Reshaping a minibinder against diphthamide biosynthesis protein 3

The target was diphthamide biosynthesis protein 3 from Dikarya, possibly a single domain of it. Its site was a largely acidic surface spanning helices, strands and loops. The structures and binding effects described here were all inferred by computation, and none was observed experimentally.

Target sequence: MPVSYYDEIELEDMSYDEEKDLFHYPCPCGDRFEITRSQLKDAEDVARCPSCSLIIRVVFDPIDFEDDDEPPRNTVDTSSNSVVAAAA

Starting binder, 76 residues: SGLKKVVAMLLRRLARKLPGEDAREALRLAREFLRRGDEETYRRVKRFAERVREFKVARKAAEMAEQYWRKVEAAR

Computed backbone of the complex, before any changes:
């Protein structure tokens, strides 16, 4: 059987929970579909309800999260180009 | 705060729906709000979103910015 989404929704239609760093959307079972920021950054697009088996597809672009800083492994506070010459 | 990142994300999505100069303004506002997160940048987000309120993503950006600002006020 093909995967059957309950719905497809755009990311901007979801609510955000800053404490848990996740997006959520109401589920017909009374709970909510959830997907974390980390999951979205890892290109996952399925939000799941913790109380039932329903799922939704989240429509977004991965570049929406490109400026979310994920600390580089060896980045120091002096980046290699912190002083930029005024060359065009 | 993750709320500032969400506002910035929504403003970037909004910019992709706008013509050139408005798109650049939305992108600059996203960066400034993410960097500063102060009352001035919050008011600019609200005012900009009101100008283009026909876009759902604009209304959502204002809503999220308001949630952020309420938390700033509560922390004082």
């Amino acid at each position: 059987m093909p995967v059957s989404y309950y719905d497809e929704i755009e990311l901007e239609d979801m609510s955000y929970d800053e404490e848990k760093d996740l997006f959520h959307y109401p589920c017909p079972c009374g709970d909510r579909f959830e997907i974390t920021r980390s999951q979205l950054k890892d290109a996952e697009d399925v939000a799941r309800c913790p109380s039932c088996s329903l799922i939704i597809r989240v429509v977004f672009d991965p570049i929406d999260f490109e400026d979310d800083d994920e600390p580089p492994r060896n980045t120091v506070d002096t980046s290699s180009n912190s002083v930029v010459a005024a060359a065009a | 705060s993750g709320l500032k990142k969400v506002v910035a994300m929504l403003l970037r999505r909004l910019a992709r729906k706008l013509p050139g100069e408005d798109a650049r303004e939305a992108l600059r506002l996203a960066r400034e709000f993410l960097r500063r997160g102060d009352e001035e940048t919050y008011r600019r987000v609200k005012r900009f979103a009101e100008r283009v309120r026909e876009f759902k993503v604009a209304r959502k950006a204002a809503e999220m910015a308001e949630q952020y600002w309420r938390k700033v006020e509560a922390a004082r």

On the target, L11, Y16 and F23 offered nonpolar surface among acids including E12, D13, E18, D61, D64 and D67. The binder met this site mainly with its first and fourth helices. Each design was built from, and compared with, the best so far, here called the working design. Replacements always refer to the binder.

The first design combined G2M and R13K in helix 1. G2 had grazed target Y16, while R13 formed salt bridges with target E12 and D64. Against the target, the variant was predicted to perform far worse than the working design. No reliable pose emerged. Lysine keeps the charge but lacks arginine's broad hydrogen-bonding group, which may have mattered, although G2M could also have been responsible.

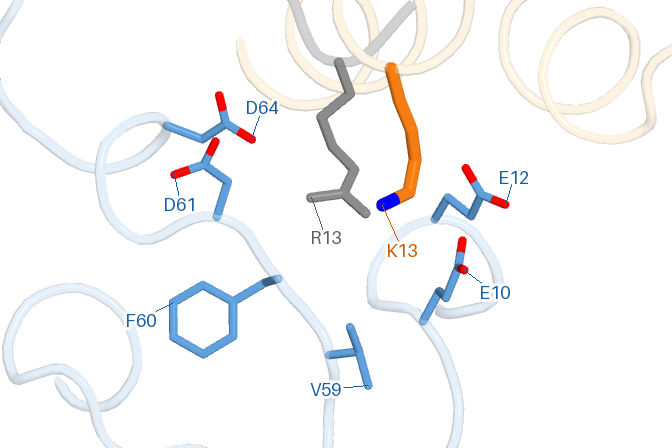
R13K with target E12 and D64, showing the old side chain in gray, the new one in orange and target residues in blue. The close-ups each come from a single predicted structure, whose polar contacts are dashed; the description keeps to bonds found in a majority of the models.

The next design paired L10I with R13N. L10 had rested against target E12, one of R13's salt-bridge partners. This was likely a much poorer binder, and it could not be placed with confidence. Asparagine is short and neutral, so it probably could not replace the bridges, though the effect of L10I was not separated.

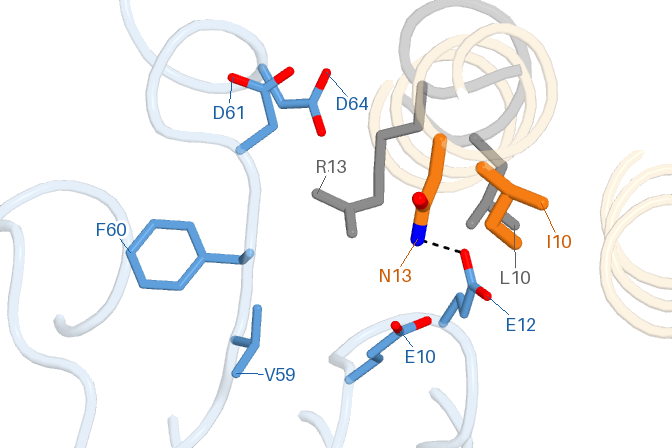
R13N and L10I with target E10, E12 and D64.

R12E came with K60V. R12 had hydrogen-bonded to the backbone of target D64 and paired with D67, while K60, in helix 4, only skimmed target E12 through S15. Predicted binding fell sharply, leaving no dependable pose. Putting an acid among acids was a plausible cause, but K60V may have contributed.

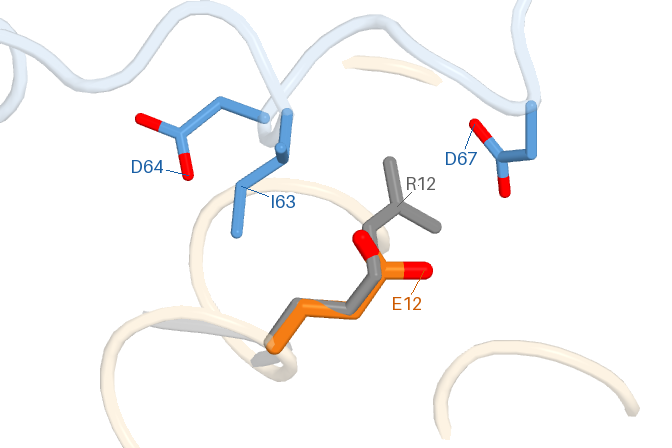
R12E with target I63, D64 and D67.

G2N and R16K followed. G2 had made only its faint contact with target Y16, and R16 had bridged target D61 and D64 while lying against I63. The variant showed improved binding in the prediction and became the working design. N2 hydrogen-bonded to target D21 and R37, and K16 kept both bridges without the I63 contact. Binder M64 also settled against target Y16. The asparagine's new bonds were an appealing explanation, but neither replacement was tested alone.

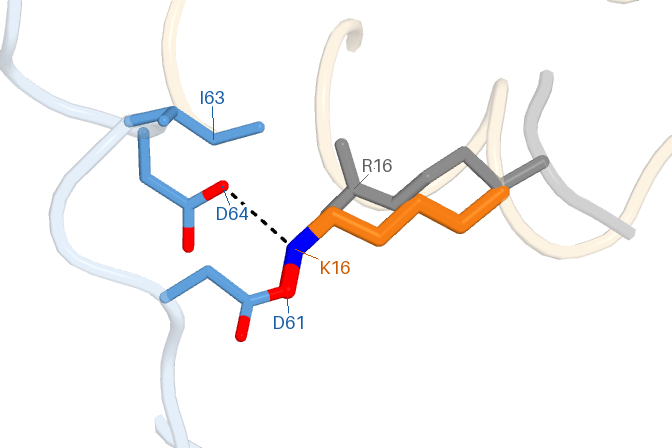
R16K with target D61, I63 and D64.

R31Y changed a helix 2 residue that had no consistent contact with the target. The replacement was predicted to boost affinity and was carried forward. Y31 made no lasting contact either, so the interface did not explain the gain.

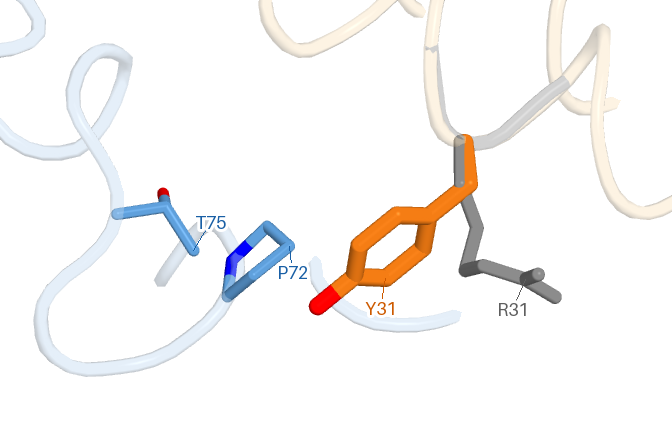
R31Y with target P72 and T75.

R13L was then combined with K16R. R13 had bridged target E12 and D64 and leaned on L11 and F60, while K16 bridged target D61 and D64. Relative to the working design, the pair was expected to make a far poorer binder. No credible pose was found. Because the starting binder had docked with R16, suspicion fell mainly on leucine, which cannot pair with acids.

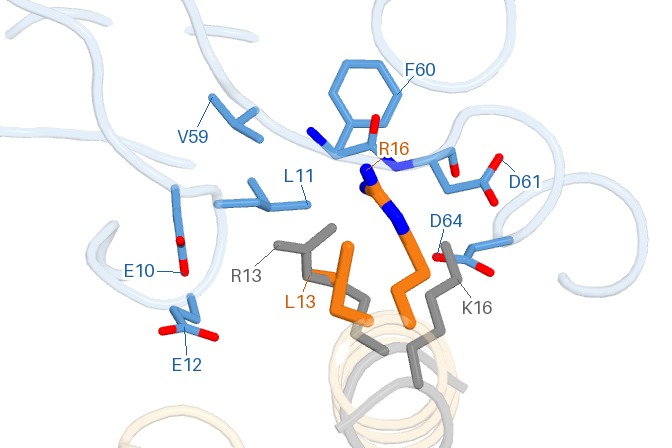
R13L and K16R with target E12, D61 and D64.

K16R appeared again, now with V57E in helix 4. K16 had paired with target D61 and D64, and V57 had rested on target E12. The variant performed much worse than the working design in the model. R16 kept the D64 bridge and touched I63 but lacked the D61 bridge, while E57 sat close to target E10 and E12. Repulsion between these acids probably contributed, although the two replacements were not separated.

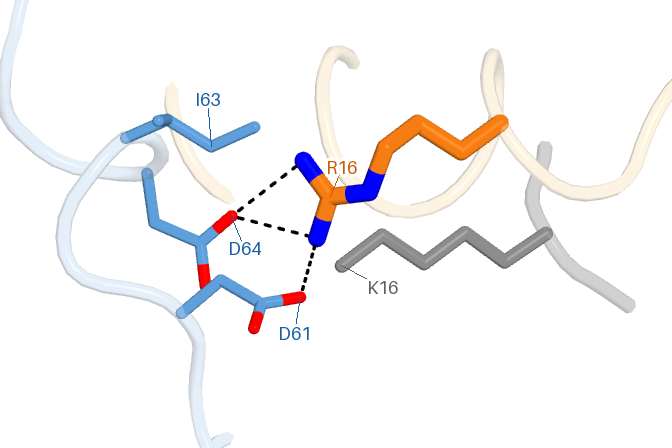
K16R with target D61, I63 and D64.

L3F enlarged a helix 1 residue that lay against target Y16 and E18. The result was likely a poorer binder than the working design. F3 touched the same residues, so the contacts gave no clear reason. The ring may simply have fitted less well than leucine.

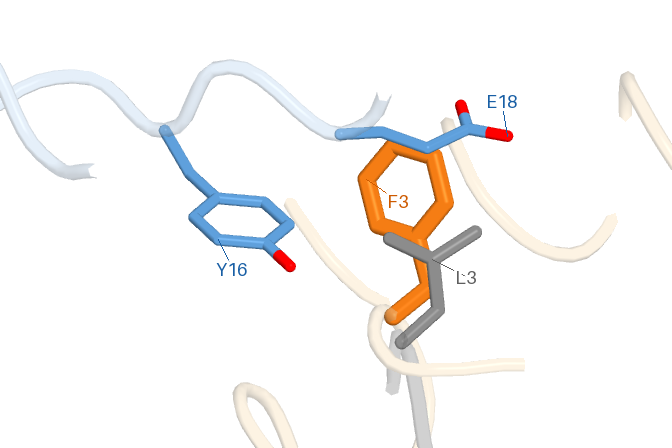
L3F with target Y16 and E18.

K17E reversed the charge of a helix 1 residue that only brushed target E12. Binding was tentatively predicted to be reduced. E17 held no regular contact with the target. Even at the edge of the interface, a positive charge probably suited this acidic surface better.

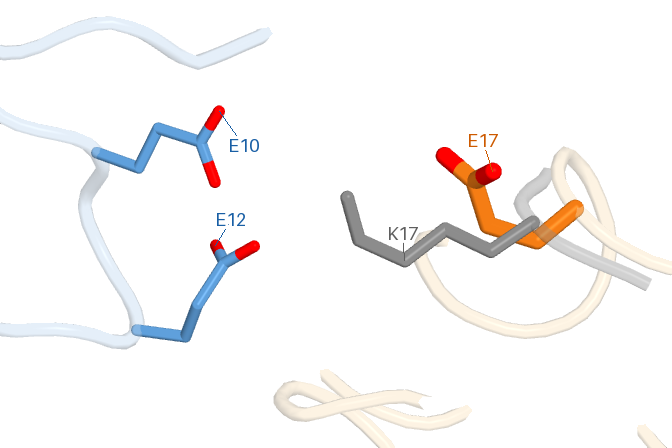
K17E with target E10 and E12.

K60F replaced a lysine that by then hydrogen-bonded to the backbone of target M14. The variant showed greatly improved binding in the prediction and became the working design. The ring of binder F60 nestled against target E12, M14, S15, Y16 and F23, and burying this partly aromatic patch probably outweighed the lost hydrogen bond. Binder R13 also shifted, leaving target F60 and D64 and gaining a hydrogen bond to the backbone of V59.

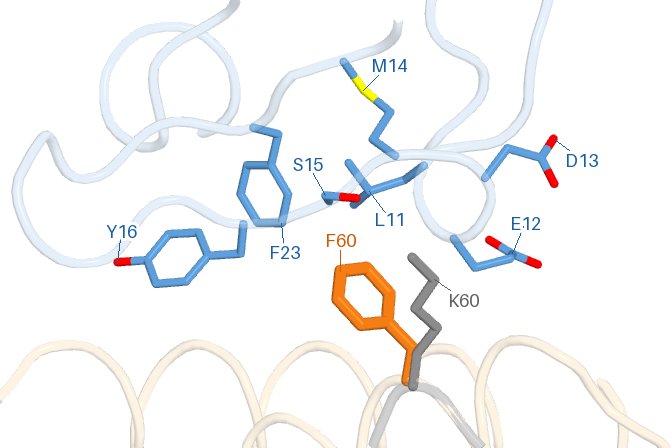
K60F with target E12, M14, S15, Y16 and F23.

K56Y placed another aromatic residue in helix 4, where K56 had leaned on target E12 and formed a salt bridge with D13. The replacement was predicted to compromise affinity severely, and no trustworthy pose remained. This position apparently needed a charge partner for the acid more than it needed a ring.

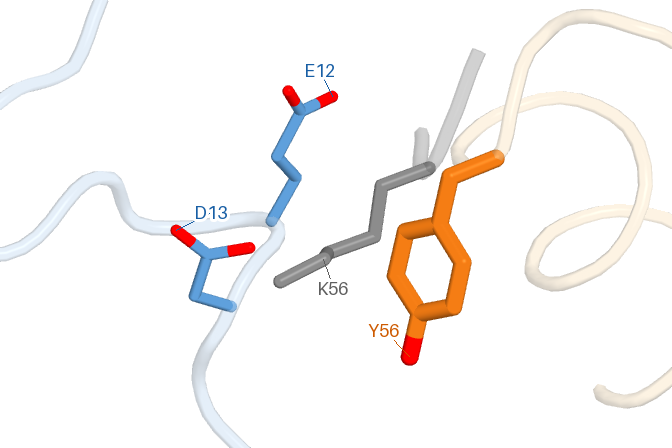
K56Y with target E12 and D13.

K71R changed a lysine farther along helix 4 that lay against target E18 and paired with it. Relative to the working design, this made an equivalent binder by prediction, and it was not retained. R71 reproduced both interactions, suggesting that either basic side chain could serve.

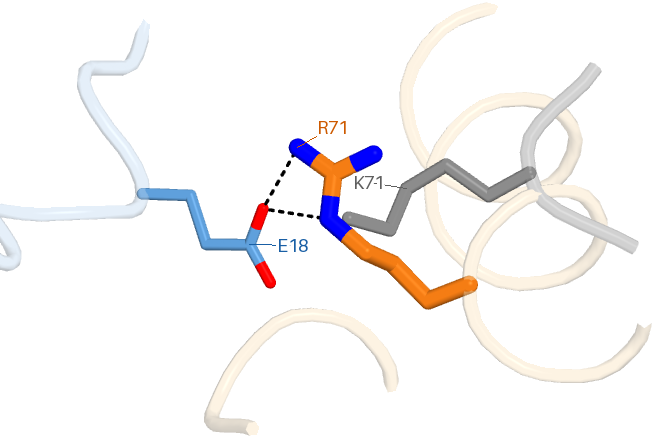
K71R with target E18.

K5R and R12F were made together. K5 had touched target D68 and sat near the like charge of target R37. R12 had bridged target D67 and D68 and bonded to the D64 backbone. Against the target, the variant was computed to perform far worse, with no convincing pose. Phenylalanine could supply none of R12's polar bonds, though a larger cation beside R37 might also have hurt.

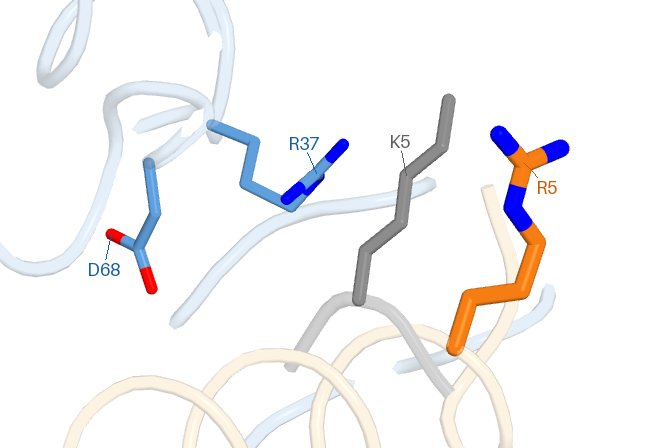
K5R with target R37 and D68.

M64Q put a polar side chain in helix 4, where methionine had rested on target Y16. It was likely on par with the working design, and M64 stayed. Q64 only grazed the tyrosine, which suggested that close packing here added little.

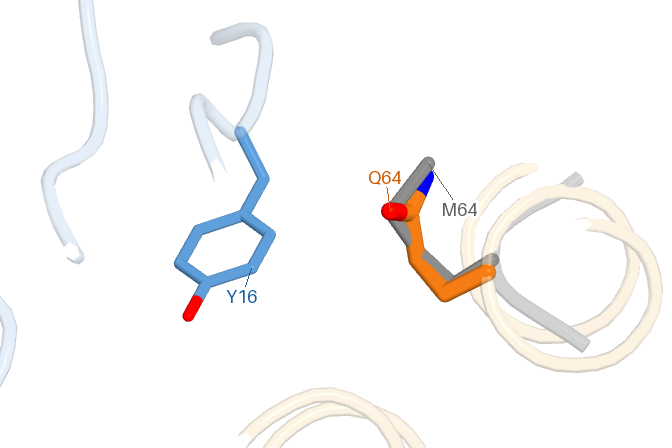
M64Q with target Y16.

R13E reversed the charge of the arginine that now bridged target E10 and E12 and bonded to the V59 backbone. Predicted binding dropped steeply, and the complex could not be modelled confidently. This lone replacement showed that position 13 mattered in itself, probably because glutamate both removed the bridges and repelled their former partners.

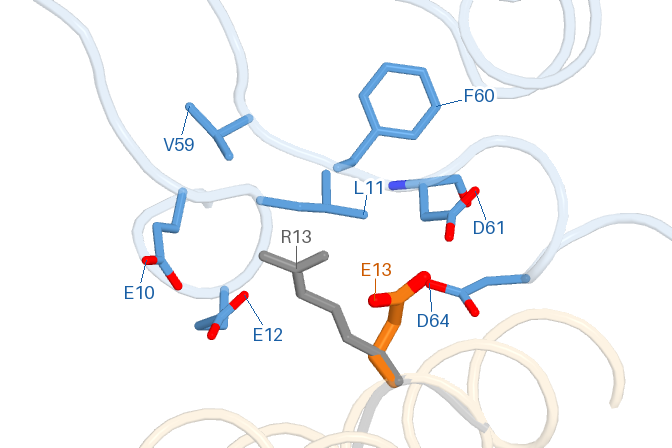
R13E with target E10, E12 and V59.

M9I was paired with R13Y. M9 had lain against target L11, F23, D64 and F65, and R13 had held target E10, E12 and V59. The variant showed greatly reduced binding in the prediction and had no reliable pose. Tyrosine lacks the charge for R13's bridges, and branched isoleucine may not reach as methionine did. Either could have been responsible.

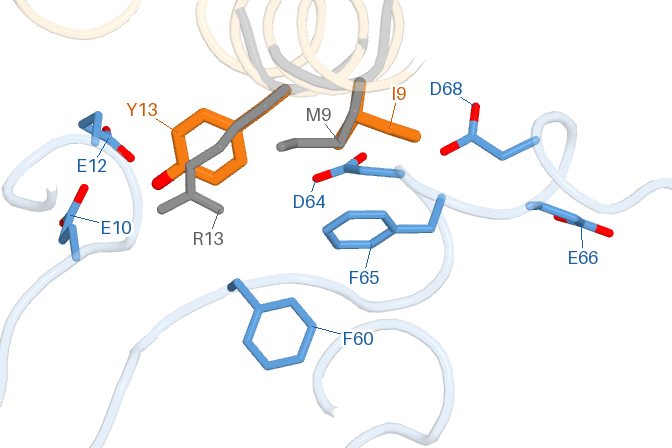
R13Y and M9I with target E10, E12, D64 and F65.

N2G and V57A both shortened side chains. N2 had hydrogen-bonded to target D21 and R37, and V57 had touched target E12. The pair was expected to compromise affinity. G2 only skimmed target Y16 and D21, while A57 still reached E12, and binder R13 traded its bridge to target E10 for one to D64. The loss was consistent with useful hydrogen bonds from N2, without isolating them.

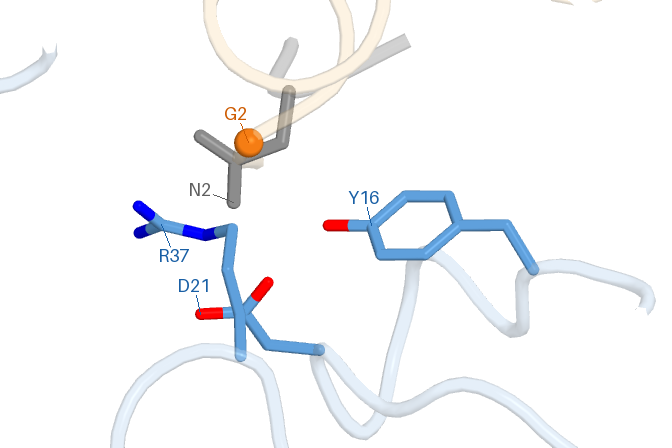
N2G with target Y16, D21 and R37.

L3K introduced a charge where leucine had rested against target Y16 and E18. Relative to the working design, it made a much poorer binder by prediction, and no pose could be trusted. Despite the nearby acid, this position seemed to need nonpolar packing of about leucine's size, which also fitted the L3F result.

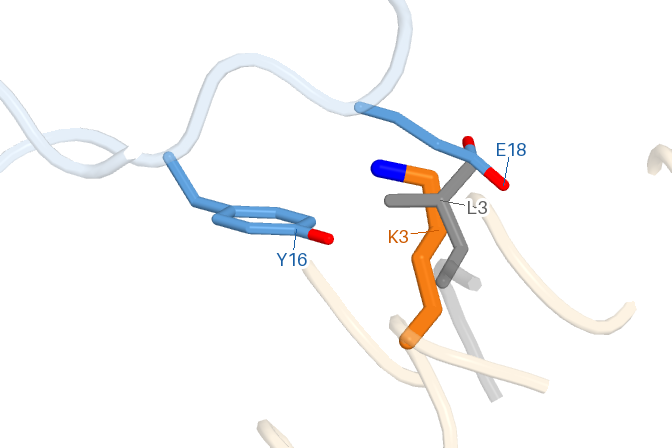
L3K with target Y16 and E18.

K16I replaced the lysine that bridged target D61 and D64. The variant was predicted to perform far worse than the working design. I16 only brushed D61, while binder R13 moved toward target D64 and lost its bond to the V59 backbone. Leaving the aspartates without their lysine partner was the likely cost.

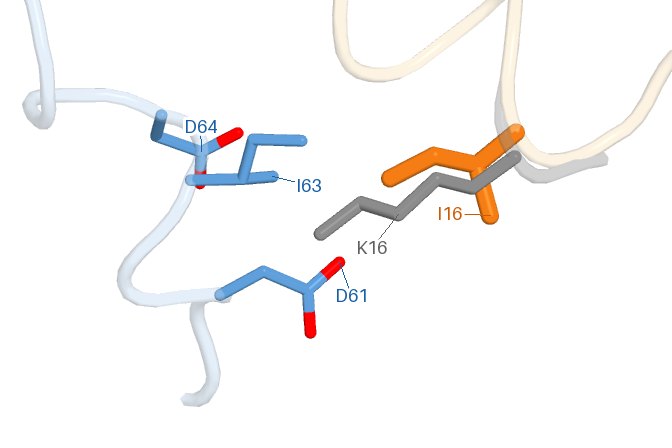
K16I with target D61, I63 and D64.

The best design overall carried G2N, R16K, R31Y and K60F. It was predicted to bind far better than the starting binder, with a confidently modelled interface.

Final binder: SNLKKVVAMLLRRLAKKLPGEDAREALRLAYEFLRRGDEETYRRVKRFAERVREFKVARFAAEMAEQYWRKVEAAR

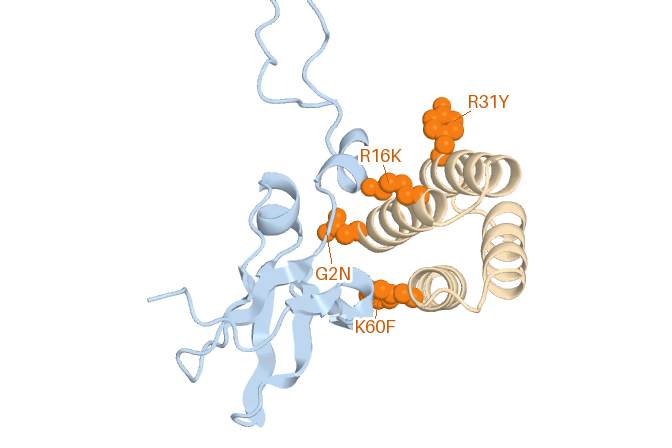
The final complex, with the target in pale blue, the binder in pale orange and side chains that differ from the start as orange spheres.

The predictions favored nonpolar packing surrounded by positive charge. Binder L3, V6, M9 and F60 covered the surface around target Y16 and F23, with the clearest support for phenylalanine at 60 and leucine at 3. Among the basic residues, R13 met target E10 and E12, K16 met D61 and D64, and K56 met D13, and a lone replacement removing the positive charge at any of them was very costly. Every design without R13 fared badly, including one with lysine there. K17, which finally paired with target E10 and E12, was preferred to glutamate.

The predictions also supported keeping R12 beside target D67 and D68 and N2 beside D21 and R37, though only through paired replacements. Y31 was favored for reasons that remained unclear. Position 71 accepted lysine or arginine, and position 64 methionine or glutamine. The changes to avoid were acids facing the target's acids, neutral side chains in place of the central salt bridges, and either a charge or a ring at position 3.